The target was UPF0102 protein BCB69_01265 from Dialister.

Target sequence: MNKFYLGRLGELLTIQYLKAKGYKLLIHSYKRAHGEIDLIMQDKDVLVFIEVKTRSSKYFGEPIESVTMHKIQKIRFTAKQFLIEKDIHNKEVRFDVVEVKLYQGKNAKFRHIRNAF

Starting minibinder sequence: NEERAEEVASRIAEFFEQLENMSEELQDELIDLVFEAFESPIEDLEPILSDLRKVRKKYGDEFSEEQLEYIENLFRLIMEVNEELEEEEEEEEQ

Predicted starting complex, target first:
Amino acid sequence: MNKFYLGRLGELLTIQYLKAKGYKLLIHSYKRAHGEIDLIMQDKDVLVFIEVKTRSSKYFGEPIESVTMHKIQKIRFTAKQFLIEKDIHNKEVRFDVVEVKLYQGKNAKFRHIRNAF
Amino acid sequence: NEERAEEVASRIAEFFEQLENMSEELQDELIDLVFEAFESPIEDLEPILSDLRKVRKKYGDEFSEEQLEYIENLFRLIMEVNEELEEEEEEEEQ
Repeated sequence: MNKFYLGRLGELLTIQYLKAKGYKLLIHSYKRAHGEIDLIMQDKDVLVFIEVKTRSSKYFGEPIESVTMHKIQKIRFTAKQFLIEKDIHNKEVRFDVVEVKLYQGKNAKFRHIRNAF
Repeated sequence: NEERAEEVASRIAEFFEQLENMSEELQDELIDLVFEAFESPIEDLEPILSDLRKVRKKYGDEFSEEQLEYIENLFRLIMEVNEELEEEEEEEEQ
């Protein structure tokens, strides 16, 4: 499986993982000219913007990359665009990172970092 | 329930293994339908299955009857489990 589809698999597995924890999916892949947010979900009354980072054993020679300051700025800007576009006011927001580690023929392992930035 | 949520995750992983022999265009369309199933209420199951059958018609030789049944069952499982999780949460809130 190439790296492009690995990322999409990680996103799907994260959706199911968080839905099982009571999160609701609002949008997958919110894209605008200057940024993209992988998942927008809701944790009770909190609107959660999520970056998903996925690695599998097929690609073990590659480190899991941290989210750069440049990408953080793009995500925050794009989240503001979402709030304006949907006319959302007075809503608690949170920015999370979910790390997904995939093993061939095994279950995914998740590390959910709340308030990552 | 947690057991059924784990079954969904396992079935998604198997689905991606089956995609490896398909064209990139077919893979993209099928993956997009899986995301749609996660985003949609159970009432949209038949429309989504109809869209899957249109994709199969478009890519016929890449898409066995066995694969079609597998993917239909995956969409059904995803959307049934999602409905179950939403019902459980509504009962806890009320």

All structures and effects on binding were computed with a model, and none was measured.

## Candidate 1: A5→S

Binder A5, in helix 1, only grazed target Q16 and A20. The prediction flagged A5→S as probably tighter than the starting design, and this became the working design. Serine packed against target Q16 and hydrogen-bonded to it, suggesting that a small hydroxyl suited the neighbouring amide.

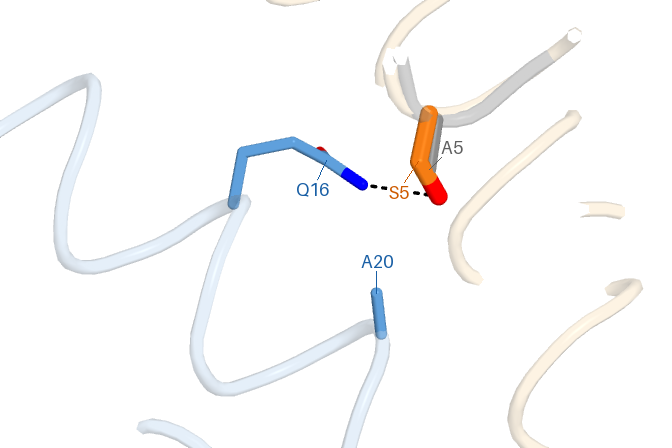
A5→S beside target Q16 and A20, with the old side chain in gray, the new one in orange and target residues in blue. Only one of the repeated predictions is pictured each time, with dashes for its possible hydrogen bonds; the discussion ignores those that don't recur across predictions.

## Candidate 2: L85→K

Binder L85, in helix 4, rested against target K19 and A20. The model indicated that L85→K greatly weakened the interface, so leucine was retained. Lysine made only marginal contact with either residue, probably sacrificing nonpolar packing while bringing a like charge near target K19.

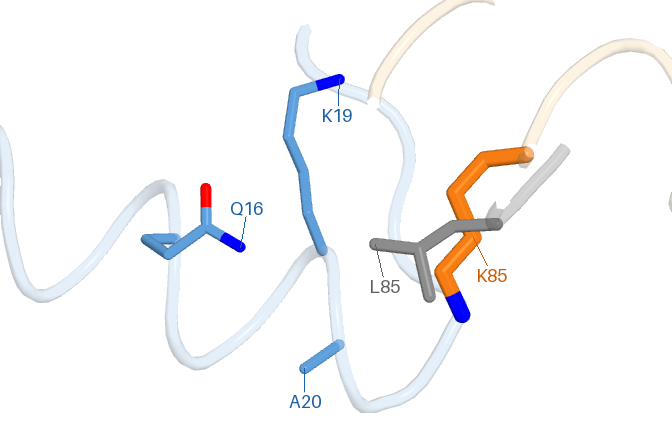
L85→K with target Q16, K19 and A20.

## Candidate 3: A13→I and E89→Q

Binder A13 (helix 1) lightly touched target L9, G105 and K106, while binder E89 (helix 4) brushed target G22 and K44. The candidate with A13→I and E89→Q was computationally annotated as probably a better binder, and both mutations joined A5→S in the working design.

Isoleucine packed against target L13 and K106. Glutamine lay against target G22 and hydrogen-bonded to the target K19 backbone, although binder Q27 lost its hydrogen bond to target Y5. Added nonpolar contact and the amide's ability to donate a hydrogen bond could each have helped; their contributions were not separated.

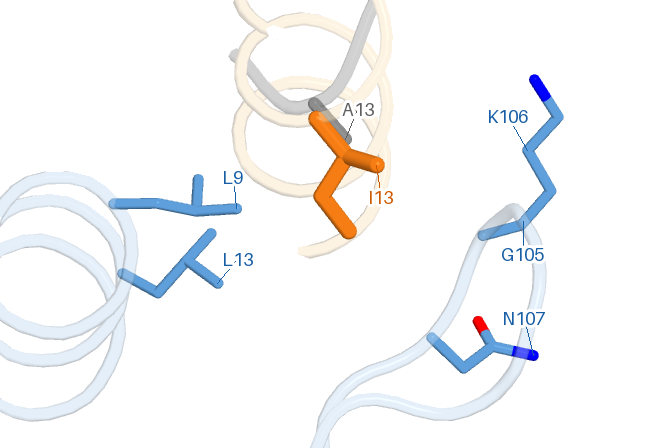
A13→I among target L9, L13, G105, K106 and N107.

## Candidate 4: V34→W

Binder V34, in helix 2, sat against target L12. V34→W was flagged in the prediction as probably much looser than the working design and was discarded. Tryptophan still contacted target L12, and hydrogen bonds appeared from binder Q27 to target Y5 and from the binder F38 backbone to target K19. These contacts did not explain the loss, though the indole may have been too bulky for the site.

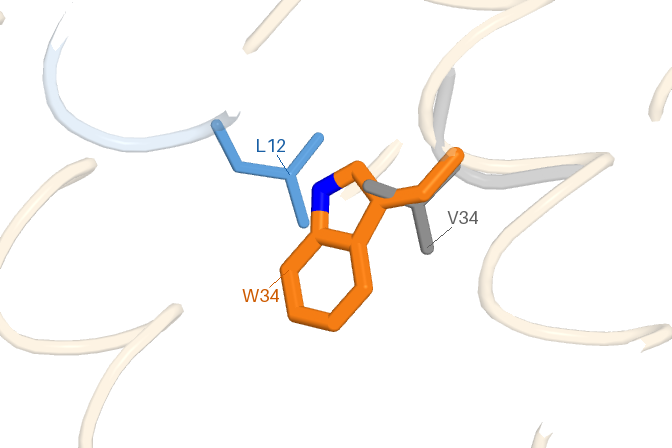
V34→W next to target L12.

## Candidate 5: N82→D

Binder N82, in helix 4, hydrogen-bonded to target Q16 and leaned on target K19. According to the model, N82→D left the interface about as strong, and it was not adopted. Aspartate kept the packing and formed a salt bridge with target K19 but lost the bond to target Q16, plausibly an even exchange.

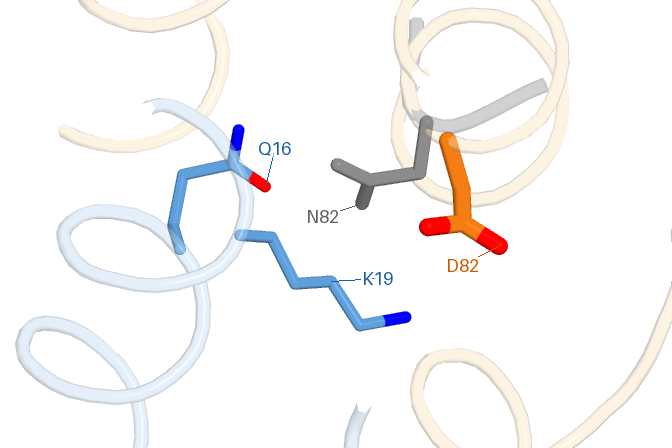
N82→D with target Q16 and K19.

## Candidate 6: A9→I

Binder A9, in helix 1, scarcely reached target L13. The computed annotation for A9→I was a probably neutral change, so alanine stayed. Isoleucine packed against target L13, Q16 and F110, while binder E39 lost its hydrogen bond to the target H28 backbone. The local gain may have been offset elsewhere.

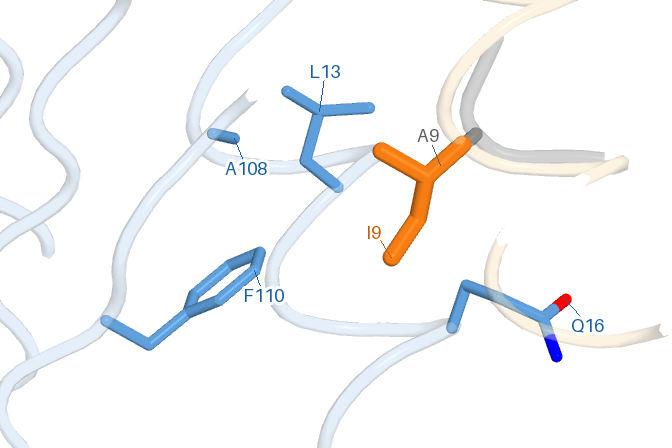
A9→I near target L13, Q16, A108 and F110.

## Candidate 7: I12→L and Q27→I

Binder I12 (helix 1) packed against target L12 and L13, and binder Q27 (helix 2) against target Y5. The prediction flagged I12→L with Q27→I as probably indistinguishable from the working design, and neither was kept. Both new side chains retained the old partners, consistent with these surfaces accepting similarly sized aliphatic residues.

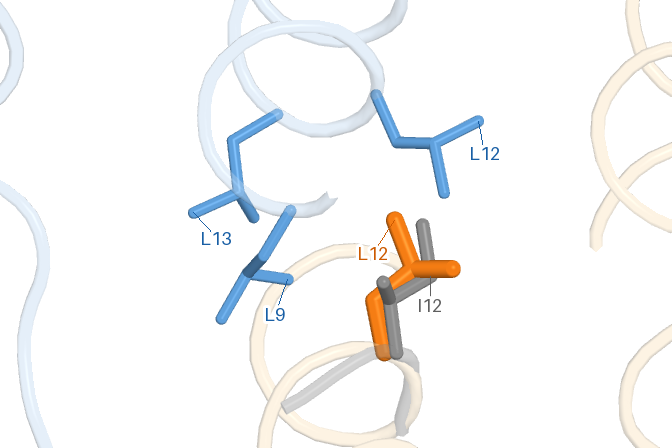
Binder I12→L with target L9, L12 and L13.

## Candidate 8: E24→S

Binder E24, in helix 2, hydrogen-bonded through its backbone to target Y5. In the model, E24→S left interface strength essentially intact, and the working design was unchanged. Serine only skimmed target Y5, but new hydrogen bonds, from binder Q27 to that tyrosine and from binder N82 and the F38 backbone to target K19, may have compensated.

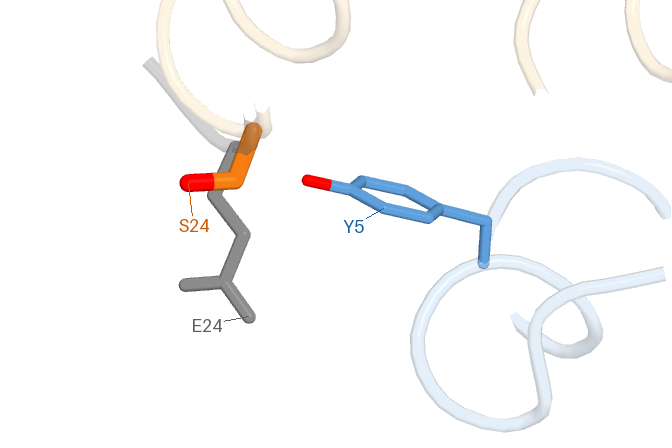
E24→S beside target Y5.

## Candidate 9: V8→T and E24→I

Binder V8, in helix 1, lay against target Q16, and the binder E24 backbone bonded to target Y5. The candidate combining V8→T and E24→I was annotated by the model as probably a worse binder and was set aside.

Both local contacts survived. Elsewhere, despite some gains, binder E39 lost its bond to the target H28 backbone, and target K19 lost its packing with binder N82 and its backbone bond to binder Q89. The binder may have shifted, but neither mutation could be blamed individually.

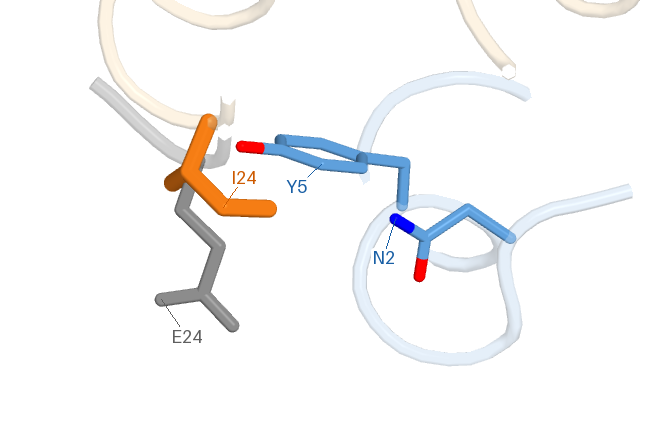
E24→I with target N2 and Y5.

## Candidate 10: F16→I and F35→Q

Binder F16 (helix 1) nestled among target M1, Y5, R8, L9 and L12, while binder F35 (helix 2) covered target R8, E11, L12, I15 and H28. The prediction flagged F16→I with F35→Q as probably far looser than the working design, and both phenylalanines were retained. The model could not place this candidate reliably, so new contacts could not be assigned. Removing both rings probably stripped away central packing.

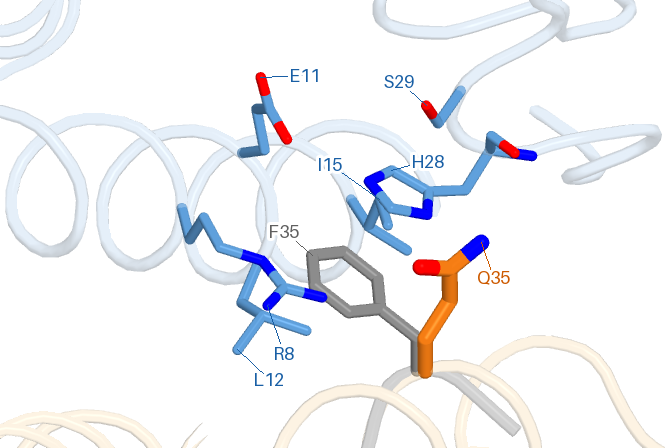
F35→Q, overlaid on the working design's pose, with target R8, E11, L12, I15, H28 and S29.

## Candidate 11: Q27→I

Binder Q27, which rested on target Y5, was next mutated alone. The model suggested that Q27→I preserved interface strength, and it was not carried forward. Isoleucine still packed against the tyrosine, which lost its hydrogen bonds to binder D28 and the binder E24 backbone. A more hydrophobic contact may have balanced those losses.

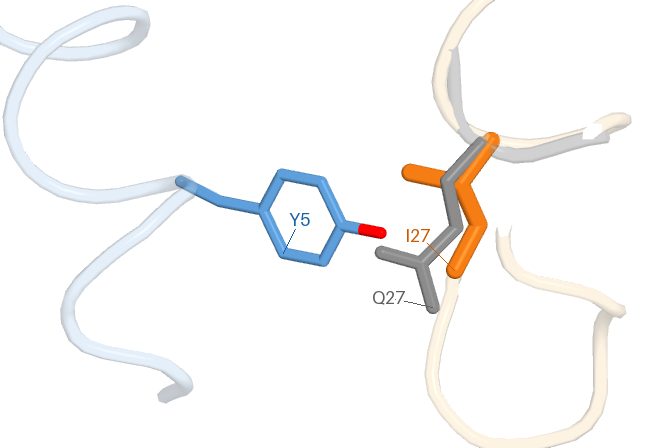
Q27→I next to target Y5.

## Candidate 12: E14→D and F16→Q

In binder helix 1, E14 had no persistent target contact, whereas F16 engaged target M1, Y5, R8, L9 and L12. With E14→D and F16→Q, the candidate was computationally annotated as probably a poorer binder, and it was dropped.

Aspartate formed a salt bridge with target K106. Glutamine hydrogen-bonded to the target G105 backbone and still touched target M1 and Y5, but no longer R8, L9 or L12. The new polar contacts apparently did not make up for the lost aromatic packing.

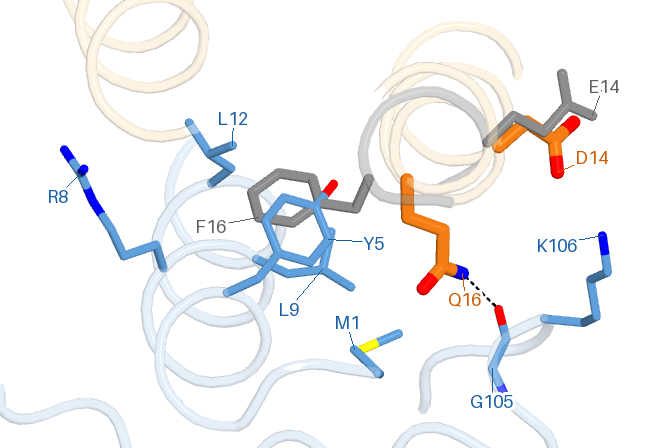
F16→Q and E14→D with target M1, Y5, R8, L9, L12, G105 and K106.

## Candidate 13: E92→A

Binder E92, in helix 4, had no stable partner on the target. E92→A was flagged by the model as probably indistinguishable from the working design and was not kept. Alanine also lacked a partner, which likely explained the result, although binder E39 lost its bond to the target H28 backbone.

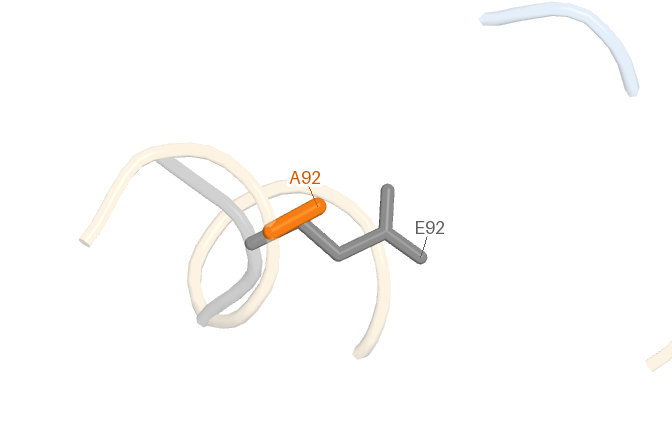
E92→A, with no target residue close enough to draw.

## Candidate 14: P47→G

Binder P47, in helix 3, made no sustained contact with the target. The modelled interface was about as strong after P47→G, and proline stayed. Glycine likewise remained off the interface, where added flexibility seemed to matter little.

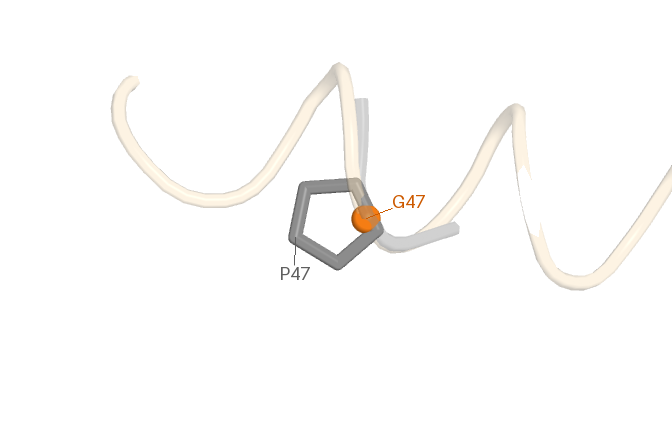
P47→G, with no target residue within drawing range.

## Candidate 15: L45→A and N82→S

Binder L45 (helix 3) lacked a regular target contact, while binder N82 bonded to target Q16 and packed against target K19. L45→A with N82→S was annotated as probably neutral for predicted binding, and neither was adopted. Alanine gained no partner, serine only brushed target K19, and binder Q89 lost its bond to that lysine's backbone. These contacts therefore appeared dispensable in this combination.

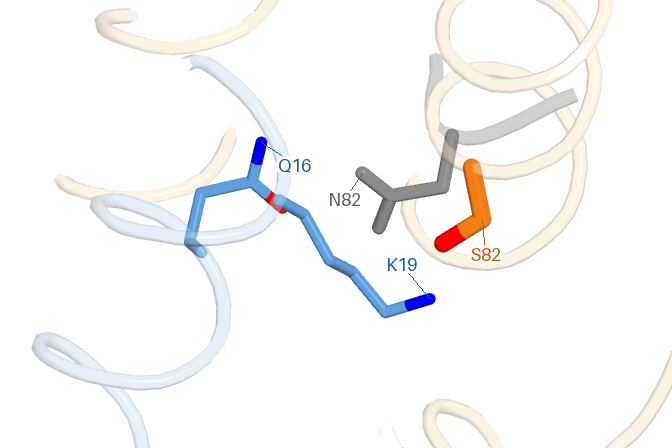
N82→S near target Q16 and K19.

## Candidate 16: E14→D

Binder E14, which had no lasting target contact, was mutated on its own. The prediction flagged E14→D as probably no different from the working design, which was retained. Aspartate did not reproduce the salt bridge of candidate 12, and its neutrality here pointed to F16→Q as the likely cause of that earlier loss.

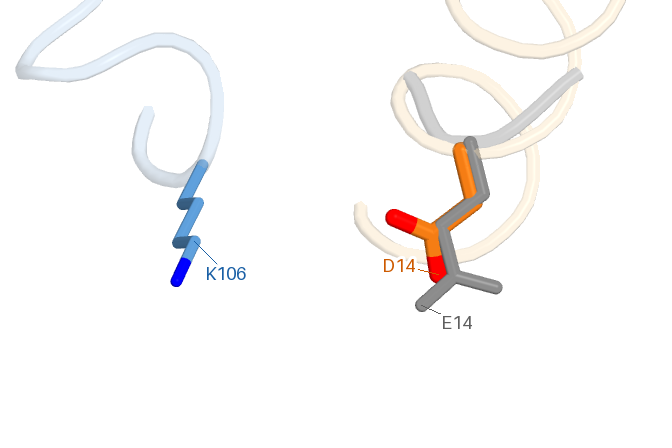
E14→D with target K106.

## Final design

Candidate 3, carrying A5→S, A13→I and E89→Q, was the best overall and was predicted to bind far better than the starting design, with a confidently modelled interface.

Final sequence: NEERSEEVASRIIEFFEQLENMSEELQDELIDLVFEAFESPIEDLEPILSDLRKVRKKYGDEFSEEQLEYIENLFRLIMEVNEELEEEQEEEEQ

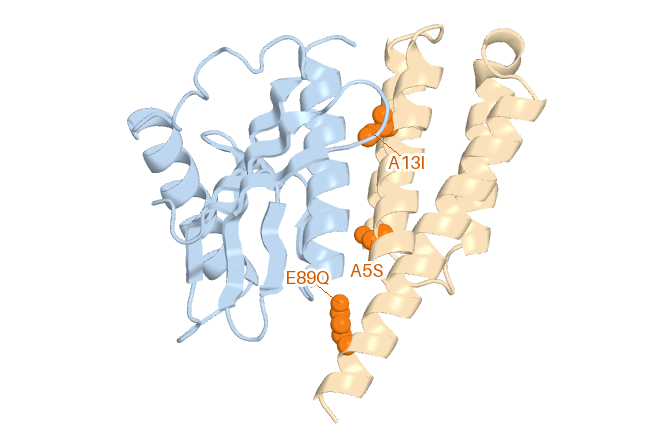
The final complex, with the target in pale blue, the binder in pale orange and side chains that differ from the start as orange spheres.

## What the predictions favored

The predictions favored a hydrophobic core on binder helices 1 and 2, centred on target L12. It comprised aromatic F16, F35 and F38, aliphatic I12 and I31, and a compact V34. Evidence for needing a ring was clearest at binder F16, since F35 was changed only in a pair and F38 was never varied.

Around this core, the favored binder had a small hydrogen-bonding residue at position 5 facing target Q16, and leucine at 85 against target A20. Isoleucine at 13 and glutamine at 89 were favored jointly. Binder D28 and D32 supplied acidic partners for target R8, although their importance was untested.

The predictions argued against a polar residue at binder position 16, removal of the rings at 16 and 35 together, tryptophan at 34, lysine at 85, and V8→T combined with E24→I. Extra hydrogen bonds or salt bridges did not reliably improve predicted binding, and mutations away from the interface offered no gain.